The target is 50S ribosomal protein L7/L12 from Oscillatoria sp. FACHB-1407, possibly a single domain of it.

Target sequence: MERKLDLILEHLGIQLDATEFDVILAEVPPTHKISVIKTVRELTSLRLKDAKELVESAPVLLQTRSPLEKATTIKRHLEEAGAIVTITPHL

Starting nanobody (numbered sequentially, not by an antibody scheme): QVQLVESGGGLVQAGDSLRLSCAASGRISILLAMGWFRQAPGKERERVASIEVFLGDTDYADSVKGRFTISRDNAKRTLYLQMNTLKPEDTAVYYCAAVDFTNHYYWGQGTQVTVSS

A model of the two together, with the target as the first chain:
């Protein structure tokens, strides 16, 4: 039983080895809002008003169908600024 | 809600350059990407170039690589397509497009580009 389950999980792991990811700005704590807005402006070149509106729209999708390296770059910068960011496989 | 207005199309000769502009207005903060599509008579609309809002990564159709360049001017909220070494095959209506976080597409009305021999 467990050996068969292990084989199923290995097969699913091969099929779930995703190459594309979604990045979600899940939450911006109020104490970090200004820092996160600054980081969004650096990553997007948006005007202040547009970047503020984006941050205030959380939870919001920031990127879809992204390579893992790009997704983790976006997450790292935003979390260094105090945001909560989620990366999920895009299936 | 986002509105897109293209400009800069026209009639040119093969080998010429042309720059298309797309003015974006409304709630552009929700956009994931912007791009240019084109449709020649009797053909399906095809993607020409795209640029992602985060990090600004670009992608191009094979038929335009090395000749066309997509760029943004965020101070003016304007998307550009620089088209160099134009060929008669580039003749089409060019559409500005954007996609938001719900996967909804926004389209301009299009601008005609005609390239004569």
């Amino acid at each position: 039983m467990e050996r068969k389950l292990d084989l199923i999980l290995e097969h699913l792991g091969i099929q779930l080895d995703a190459t594309e990811f979604d990045v979600i700005l899940a939450e911006v704590p109020p104490t970090h809002k200004i820092s996160v807005i600054k980081t969004v402006r650096e990553l997007t070149s948006l005007r202040l008003k547009d970047a503020k509106e984006l941050v205030e729209s959380a939870p919001v999708l920031l990127q879809t169908r992204s390579p893992l390296e790009k997704a983790t770059t976006i997450k790292r910068h935003l979390e260094e600024a105090g945001a909560i960011v989620t990366i999920t496989p895009h299936l | 809600q986002v509105q897109l207005v293209e400009s800069g199309g026209g009639l040119v000769q093969a080998g010429d350059s042309l720059r298309l502009s797309c003015a974006a207005s409304g709630r552009i903060s929700i956009l994931l990407a912007m791009g240019w599509f084109r449709q020649a008579p009797g053909k399906e609309r095809e993607r020409v170039a795209s640029i992602e809002v985060f990090l600004g990564d670009t992608d191009y159709a094979d038929s335009v690589k090395g000749r066309f360049t997509i760029s943004r001017d965020n101070a003016k909220r304007t998307l550009y397509l620089q088209m160099n070494t134009l060929k008669p095959e580039d003749t089409a209506v060019y559409y500005c497009a954007a996609v938001d976080f719900t996967n909804h597409y926004y389209w301009g009305q299009g601008t005609q580009v005609t390239v004569s021999s």

All structures and outcomes here are computed rather than measured, and they reflect how a model rates each variant's predicted interface.

## Tyrosine at 28

What does Ile28Tyr do in the binder's CDR1 loop? The variant scores above the starting design and becomes the baseline. Isoleucine rests against the target's Asp50, while tyrosine also reaches Leu46 in a neighboring loop. The broad ring probably helps by covering more nonpolar surface. Elsewhere, the binder's Asn74 also settles against Leu46, and its Arg27 loses a hydrogen bond to target Ser57.

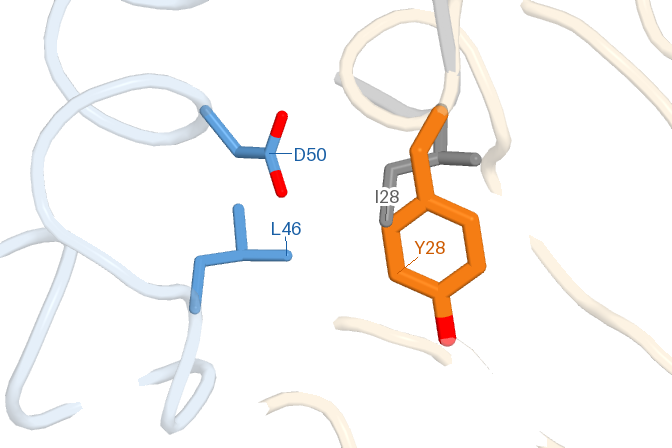
Ile28Tyr beside target Leu46 and Asp50, with the old side chain gray, the new one orange and target residues blue. Each close-up shows one of several predicted models, with close polar atoms joined by dashes; the text counts only contacts that most of the models share.

## Histidine at 55

How does Leu55His fare in CDR2? It scores far below the baseline. Leucine lies against the target's Leu43, Lys70 and Ile74, and its backbone hydrogen-bonds to that of Leu43. With histidine, the model cannot place the binder reliably, so there are no new contacts to compare. A polar ring may suit this largely greasy spot poorly.

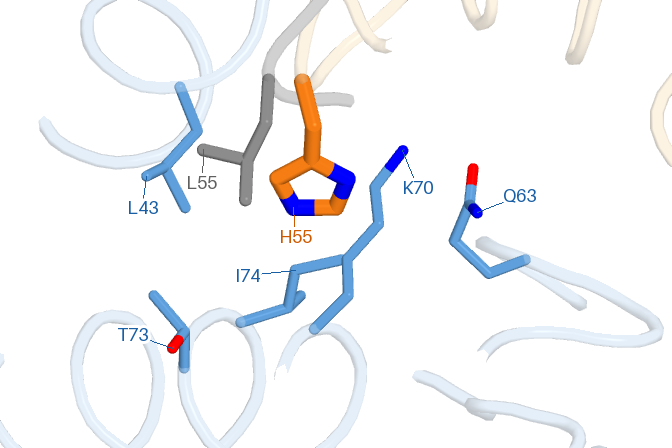
Leu55His laid onto the earlier pose, with target Leu43, Gln63, Lys70, Thr73 and Ile74.

## Threonine at 28

What follows from Tyr28Thr in CDR1? The variant lands far below the baseline, with no trustworthy binding arrangement. Threonine branches like the original isoleucine but is shorter and more polar, so it probably cannot replace the ring's packing on target Leu46 and Asp50.

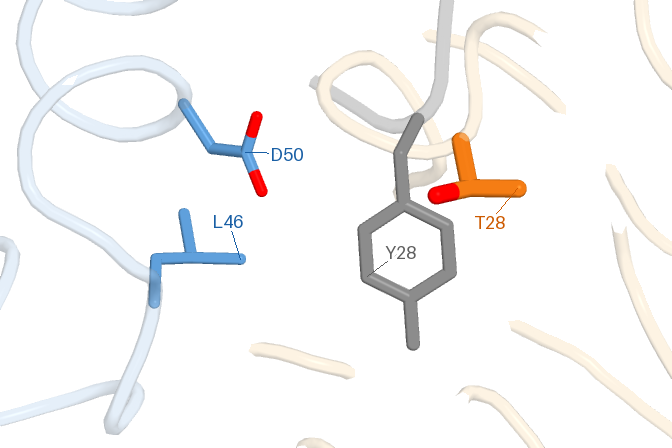
Tyr28Thr with the target's Leu46 and Asp50.

## Tyrosine at 52

What happens with Glu52Tyr in CDR2? This variant scores above the baseline and takes its place, carrying Tyr28 and Tyr52 forward. Glutamate makes a hydrogen bond to target Gln63 and a salt bridge to Lys70. Tyrosine instead lies against Gln63 and Thr64, hydrogen-bonding to both the backbone and side chain of Thr64.

The binder's Asp57 keeps its own salt bridge to Lys70 and gains a hydrogen bond to Gln63, while binder Leu32 and Leu55 also come to touch Gln63. With the lysine still paired, the added packing and hydrogen bonds plausibly outweigh the lost charge.

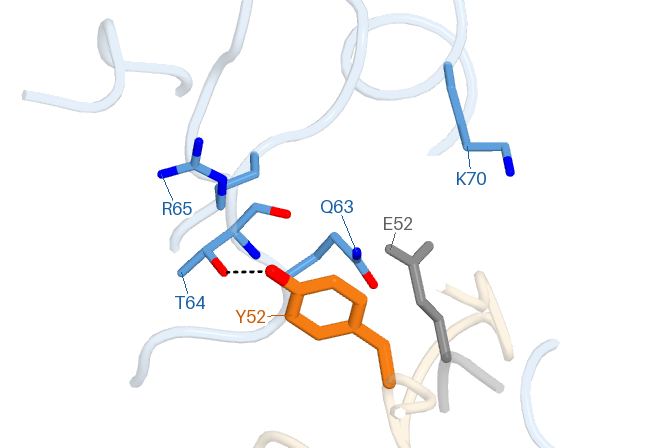
Glu52Tyr among target Gln63, Thr64, Arg65 and Lys70.

## Arginine at 28

Where does Tyr28Arg leave the design? It scores far below the baseline. Tyrosine's contacts with target Leu46 and Asp50 disappear, and arginine finds no lasting partner, even though Asp50 carries the opposite charge. The binder shifts, and its Ser29 loses hold of target Asp50 and Glu53. A long, flexible, charged chain seems a poor substitute for a packing surface.

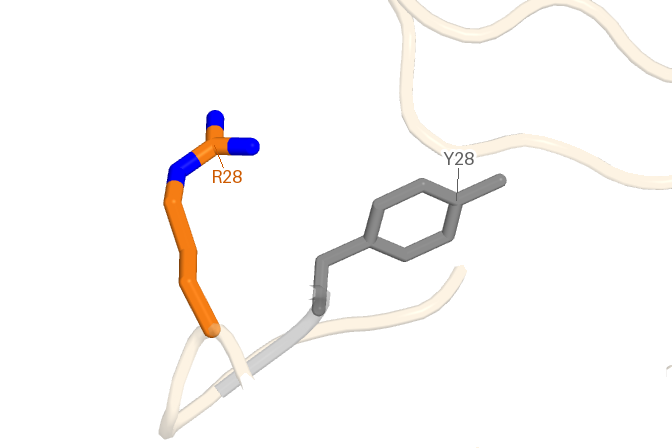
Tyr28Arg, with the old binder laid onto the new pose and no target residue near enough to draw.

## Tyrosine at 54

What is the effect of Phe54Tyr in CDR2? One added hydroxyl puts the variant far below the baseline. Phenylalanine nestles among the target's Leu43, Thr44, Leu54 and Leu62. Tyrosine keeps the last three but loses Leu43, and binder Tyr52 loses its hydrogen bond to the side chain of target Thr64. This hydrophobic pocket probably has neither room nor a partner for a hydroxyl.

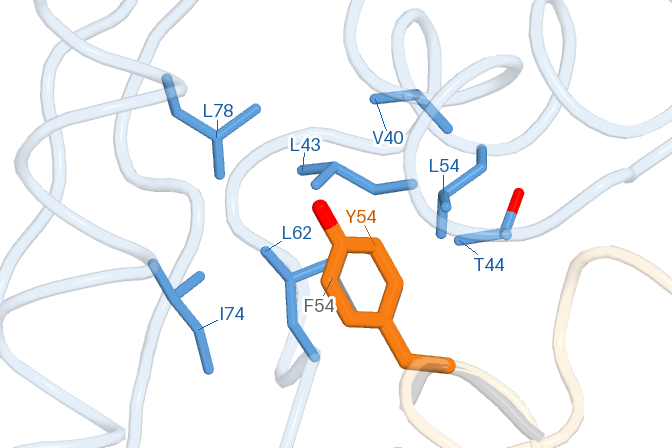
Phe54Tyr with surrounding target residues, including Leu43, Thr44, Leu54 and Leu62.

## Tyrosine at 32

How does the design respond to Leu32Tyr in CDR1? It scores below the baseline. Leucine sits on Leu61 and Gln63 along a target strand, whereas tyrosine touches Leu61 and Thr64. The binder's Tyr52 loses its side-chain hydrogen bond to Thr64, and its Leu55 comes away from Gln63. The larger ring may unsettle these neighboring contacts.

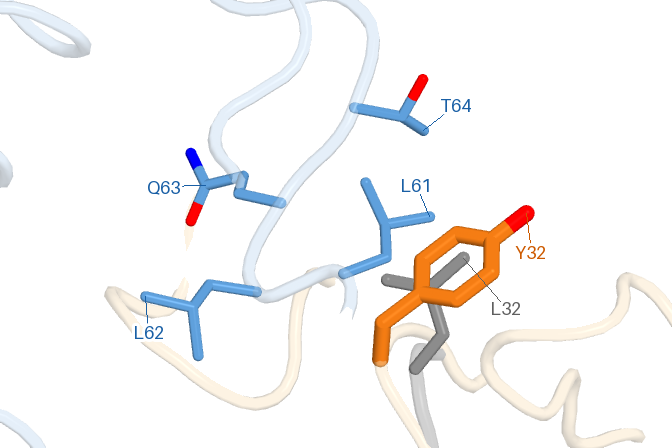
Leu32Tyr against target Leu61, Leu62, Gln63 and Thr64.

## Glutamate at 55

What comes of Leu55Glu in CDR2? The result is a score below the baseline. Glutamate still touches target Gln63 and Ile74, and its backbone gains a hydrogen bond to Gln63. However, it gives up leucine's packing on Lys70 and forms no salt bridge in return. The position appears to make better use of the lysine's hydrocarbon stem than of its charge.

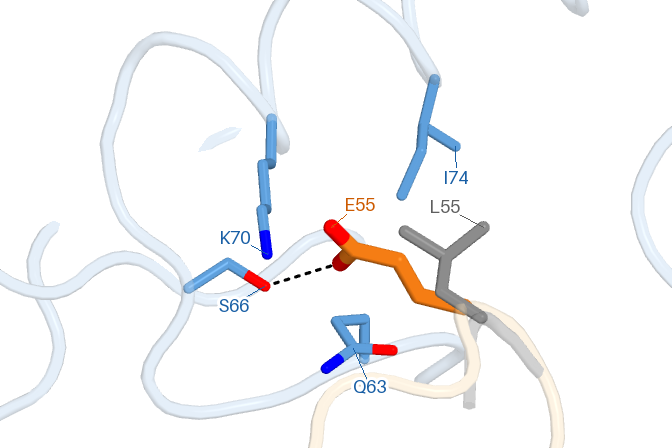
Leu55Glu near target Gln63, Ser66, Lys70 and Ile74.

## Serine at 28

How does Tyr28Ser compare in CDR1? It falls far below the baseline. Serine retains a hydroxyl but makes no stable contact where tyrosine covers target Leu46 and Asp50. The binder moves, and its Ser29 again parts from target Asp50 and Glu53. This suggests that tyrosine's value lies in its ring.

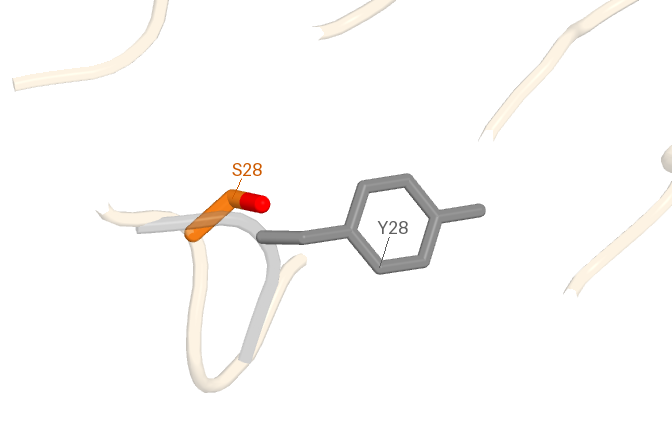
Tyr28Ser, with the old binder superimposed on the new pose and no target residue within drawing range.

## Aspartate at 28

What does Tyr28Asp bring? The variant scores far below the baseline. Aspartate forms a salt bridge with target Arg47 in place of the packing on Leu46 and Asp50. The binder is displaced, with its Ile30 taking over contacts to Asp50 and Glu53 from its Ser29. The new charge pair apparently cannot make up for the missing nonpolar bulk.

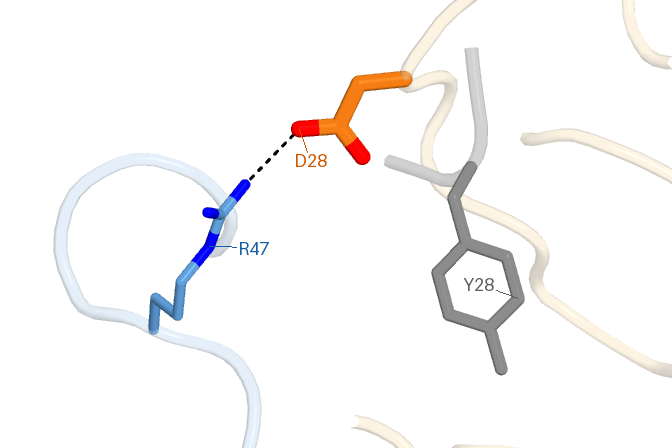
Tyr28Asp and target Arg47, with the old binder laid onto the new pose.

## Tyrosine at 29

What happens one position along CDR1, with Ser29Tyr? The score drops far below the baseline. Tyrosine touches the same helical target residues as serine, namely Asp50, Glu53 and Leu54, but the hydrogen bond to Glu53 is gone. So is the bond from binder Tyr52 to the side chain of target Thr64. A small hydrogen-bond donor likely fits against this helix in a way the ring cannot.

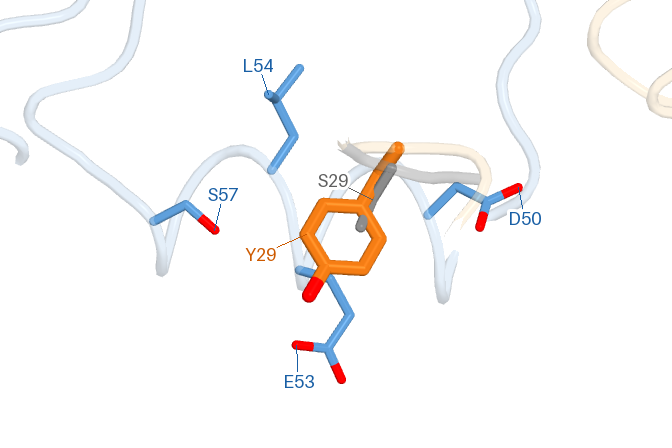
Ser29Tyr beside target Asp50, Glu53, Leu54 and Ser57.

## Tyrosine at 101

How does Phe101Tyr play out in CDR3? It scores about level with the baseline, so Phe101 stays. Either ring rests on the target's Val60, and the hydroxyl adds no contact. It may simply point toward solvent, where it would cost little.

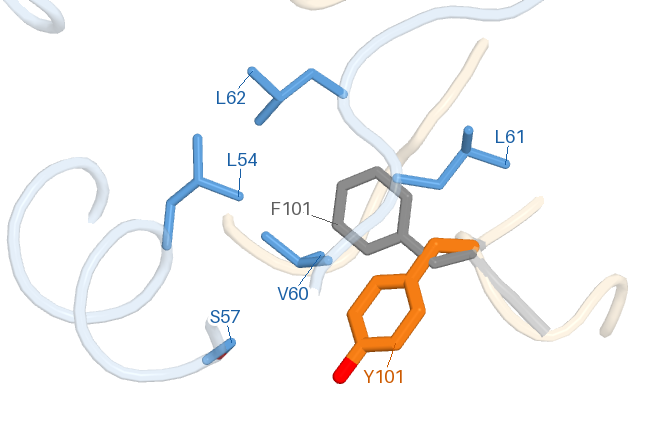
Phe101Tyr with nearby target residues, including Val60, Leu61 and Leu62.

## Histidine at 54

What does Phe54His do in CDR2? This variant comes in far below the baseline. Histidine keeps contact with target Thr44 and Leu54 but loses Leu43 and Leu62. The binder also changes position, and its Leu32 leaves target Gln63. Together with the tyrosine result, this suggests that the pocket needs a nonpolar side chain and that being aromatic is not enough.

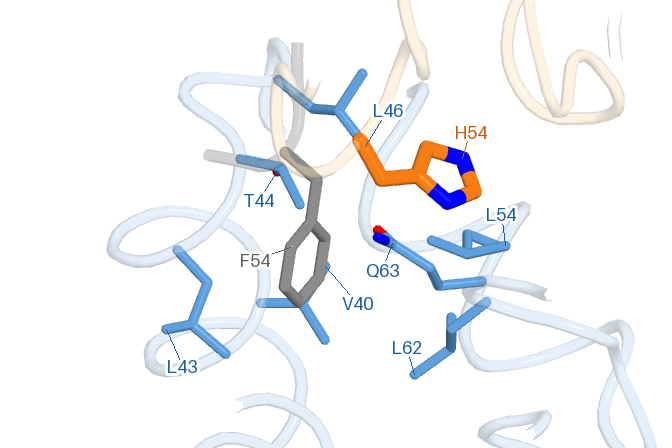
Phe54His with target residues including Leu43, Thr44, Leu54 and Leu62.

## Histidine at 32

How does Leu32His turn out in CDR1? It scores below the baseline. Where leucine packs against target Leu61 and Gln63, histidine only grazes Thr64, and binder Tyr52 loses its bond to that threonine's side chain. The flat, polar ring seems to match the strand less well than leucine's branched hydrocarbon.

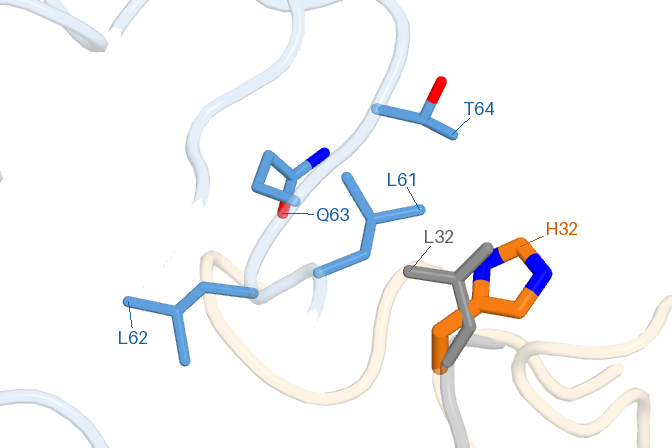
Leu32His next to target Leu61, Leu62, Gln63 and Thr64.

## Alanine at 32

And what of Leu32Ala? The design ends up far below the baseline. Alanine is too short to keep up leucine's contacts with target Leu61 and Gln63. The binder's Tyr52 loses both hydrogen bonds to target Thr64, and its Phe54 slips off Leu43. Leu32 may therefore help seat CDR2 as well as making contacts of its own.

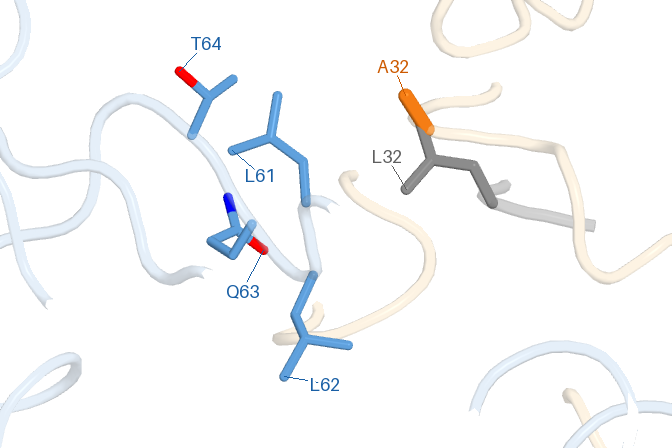
Leu32Ala facing target Leu61, Leu62, Gln63 and Thr64.

## Glycine at 55

What results from Leu55Gly in CDR2? It scores far below the baseline. Glycine's backbone hydrogen-bonds to target Gln63 and Lys70, but leucine's packing on those residues and on Ile74 vanishes. The backbone bonds seem a poor trade for that nonpolar contact, and the added flexibility may loosen the loop.

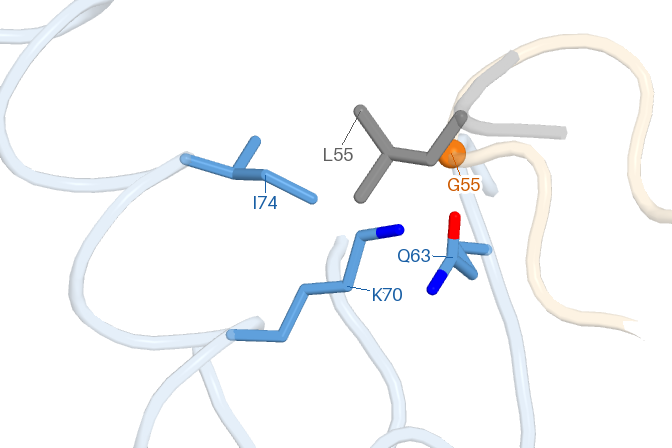
Leu55Gly with target Gln63, Lys70 and Ile74.

## Tyrosine at 55

Where does Leu55Tyr land? The variant scores below the baseline. Like leucine, tyrosine touches target Gln63, Lys70 and Ile74, and it adds a backbone hydrogen bond to Gln63. Binder Tyr52 loses its bond to the side chain of target Thr64, but otherwise the contacts do little to explain the drop.

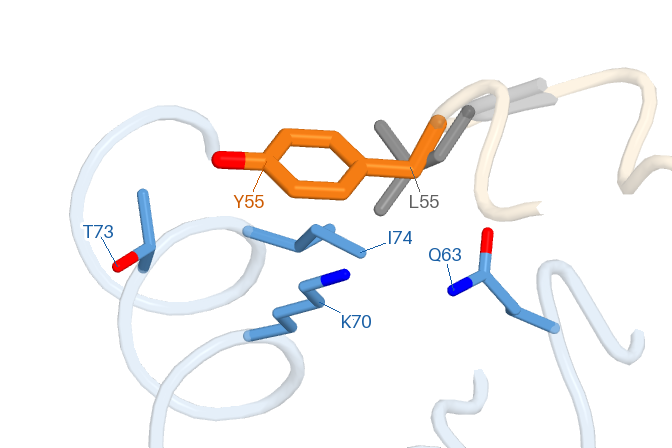
Leu55Tyr among target Gln63, Lys70, Thr73 and Ile74.

## What the predictions favor

The best design overall combines Ile28Tyr and Glu52Tyr. It scores far above the starting nanobody, and its interface is predicted with confidence.

Final sequence: QVQLVESGGGLVQAGDSLRLSCAASGRYSILLAMGWFRQAPGKERERVASIYVFLGDTDYADSVKGRFTISRDNAKRTLYLQMNTLKPEDTAVYYCAAVDFTNHYYWGQGTQVTVSS

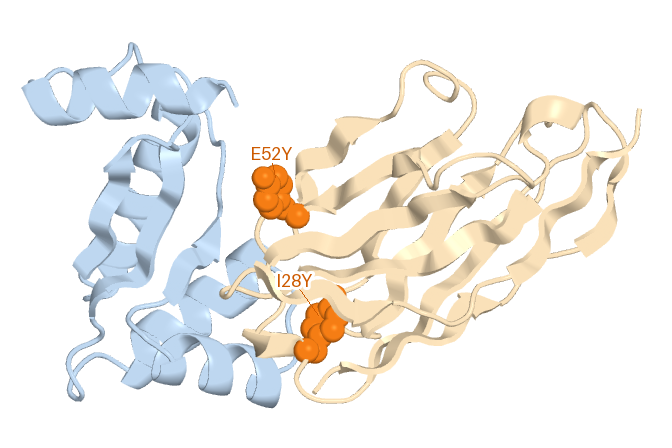
The whole final complex, with the target pale blue, the binder pale orange and the side chains that differ from the start as orange spheres.

The predictions favor a binder that covers this target's nonpolar patches with well-fitted side chains. In CDR1, position 28 needs a bulky, mostly nonpolar residue, with tyrosine over target Leu46 and Asp50 the best tried. Position 29 favors a small serine that hydrogen-bonds to target Glu53, and position 32 favors leucine against target Leu61 and Gln63.

In CDR2, tyrosine at 52 supplies both packing and hydrogen bonds at target Thr64. Phenylalanine at 54 fills the pocket formed by target Leu43, Thr44, Leu54 and Leu62, and leucine at 55 covers target Gln63, Lys70 and Ile74. In CDR3, position 101 accepts phenylalanine or tyrosine over target Val60.

The modelled interface also includes salt bridges from binder Asp57 to target Lys70 and from framework Arg77 to target Asp50. Framework Asn74 and Ala75 hydrogen-bond to the target's backbone around Thr44 and Ser45. No swap tests these positions.

The predictions argue against small polar or charged residues at 28, polar rings at 54, and removing bulk at 32 or 55. They also disfavor tyrosine at 29, tyrosine or histidine at 32 and 55, and glutamate at 55. A new salt bridge or backbone hydrogen bond does not rescue any of these variants, which suggests preserving the packing first and adding polar contacts where they fit alongside it.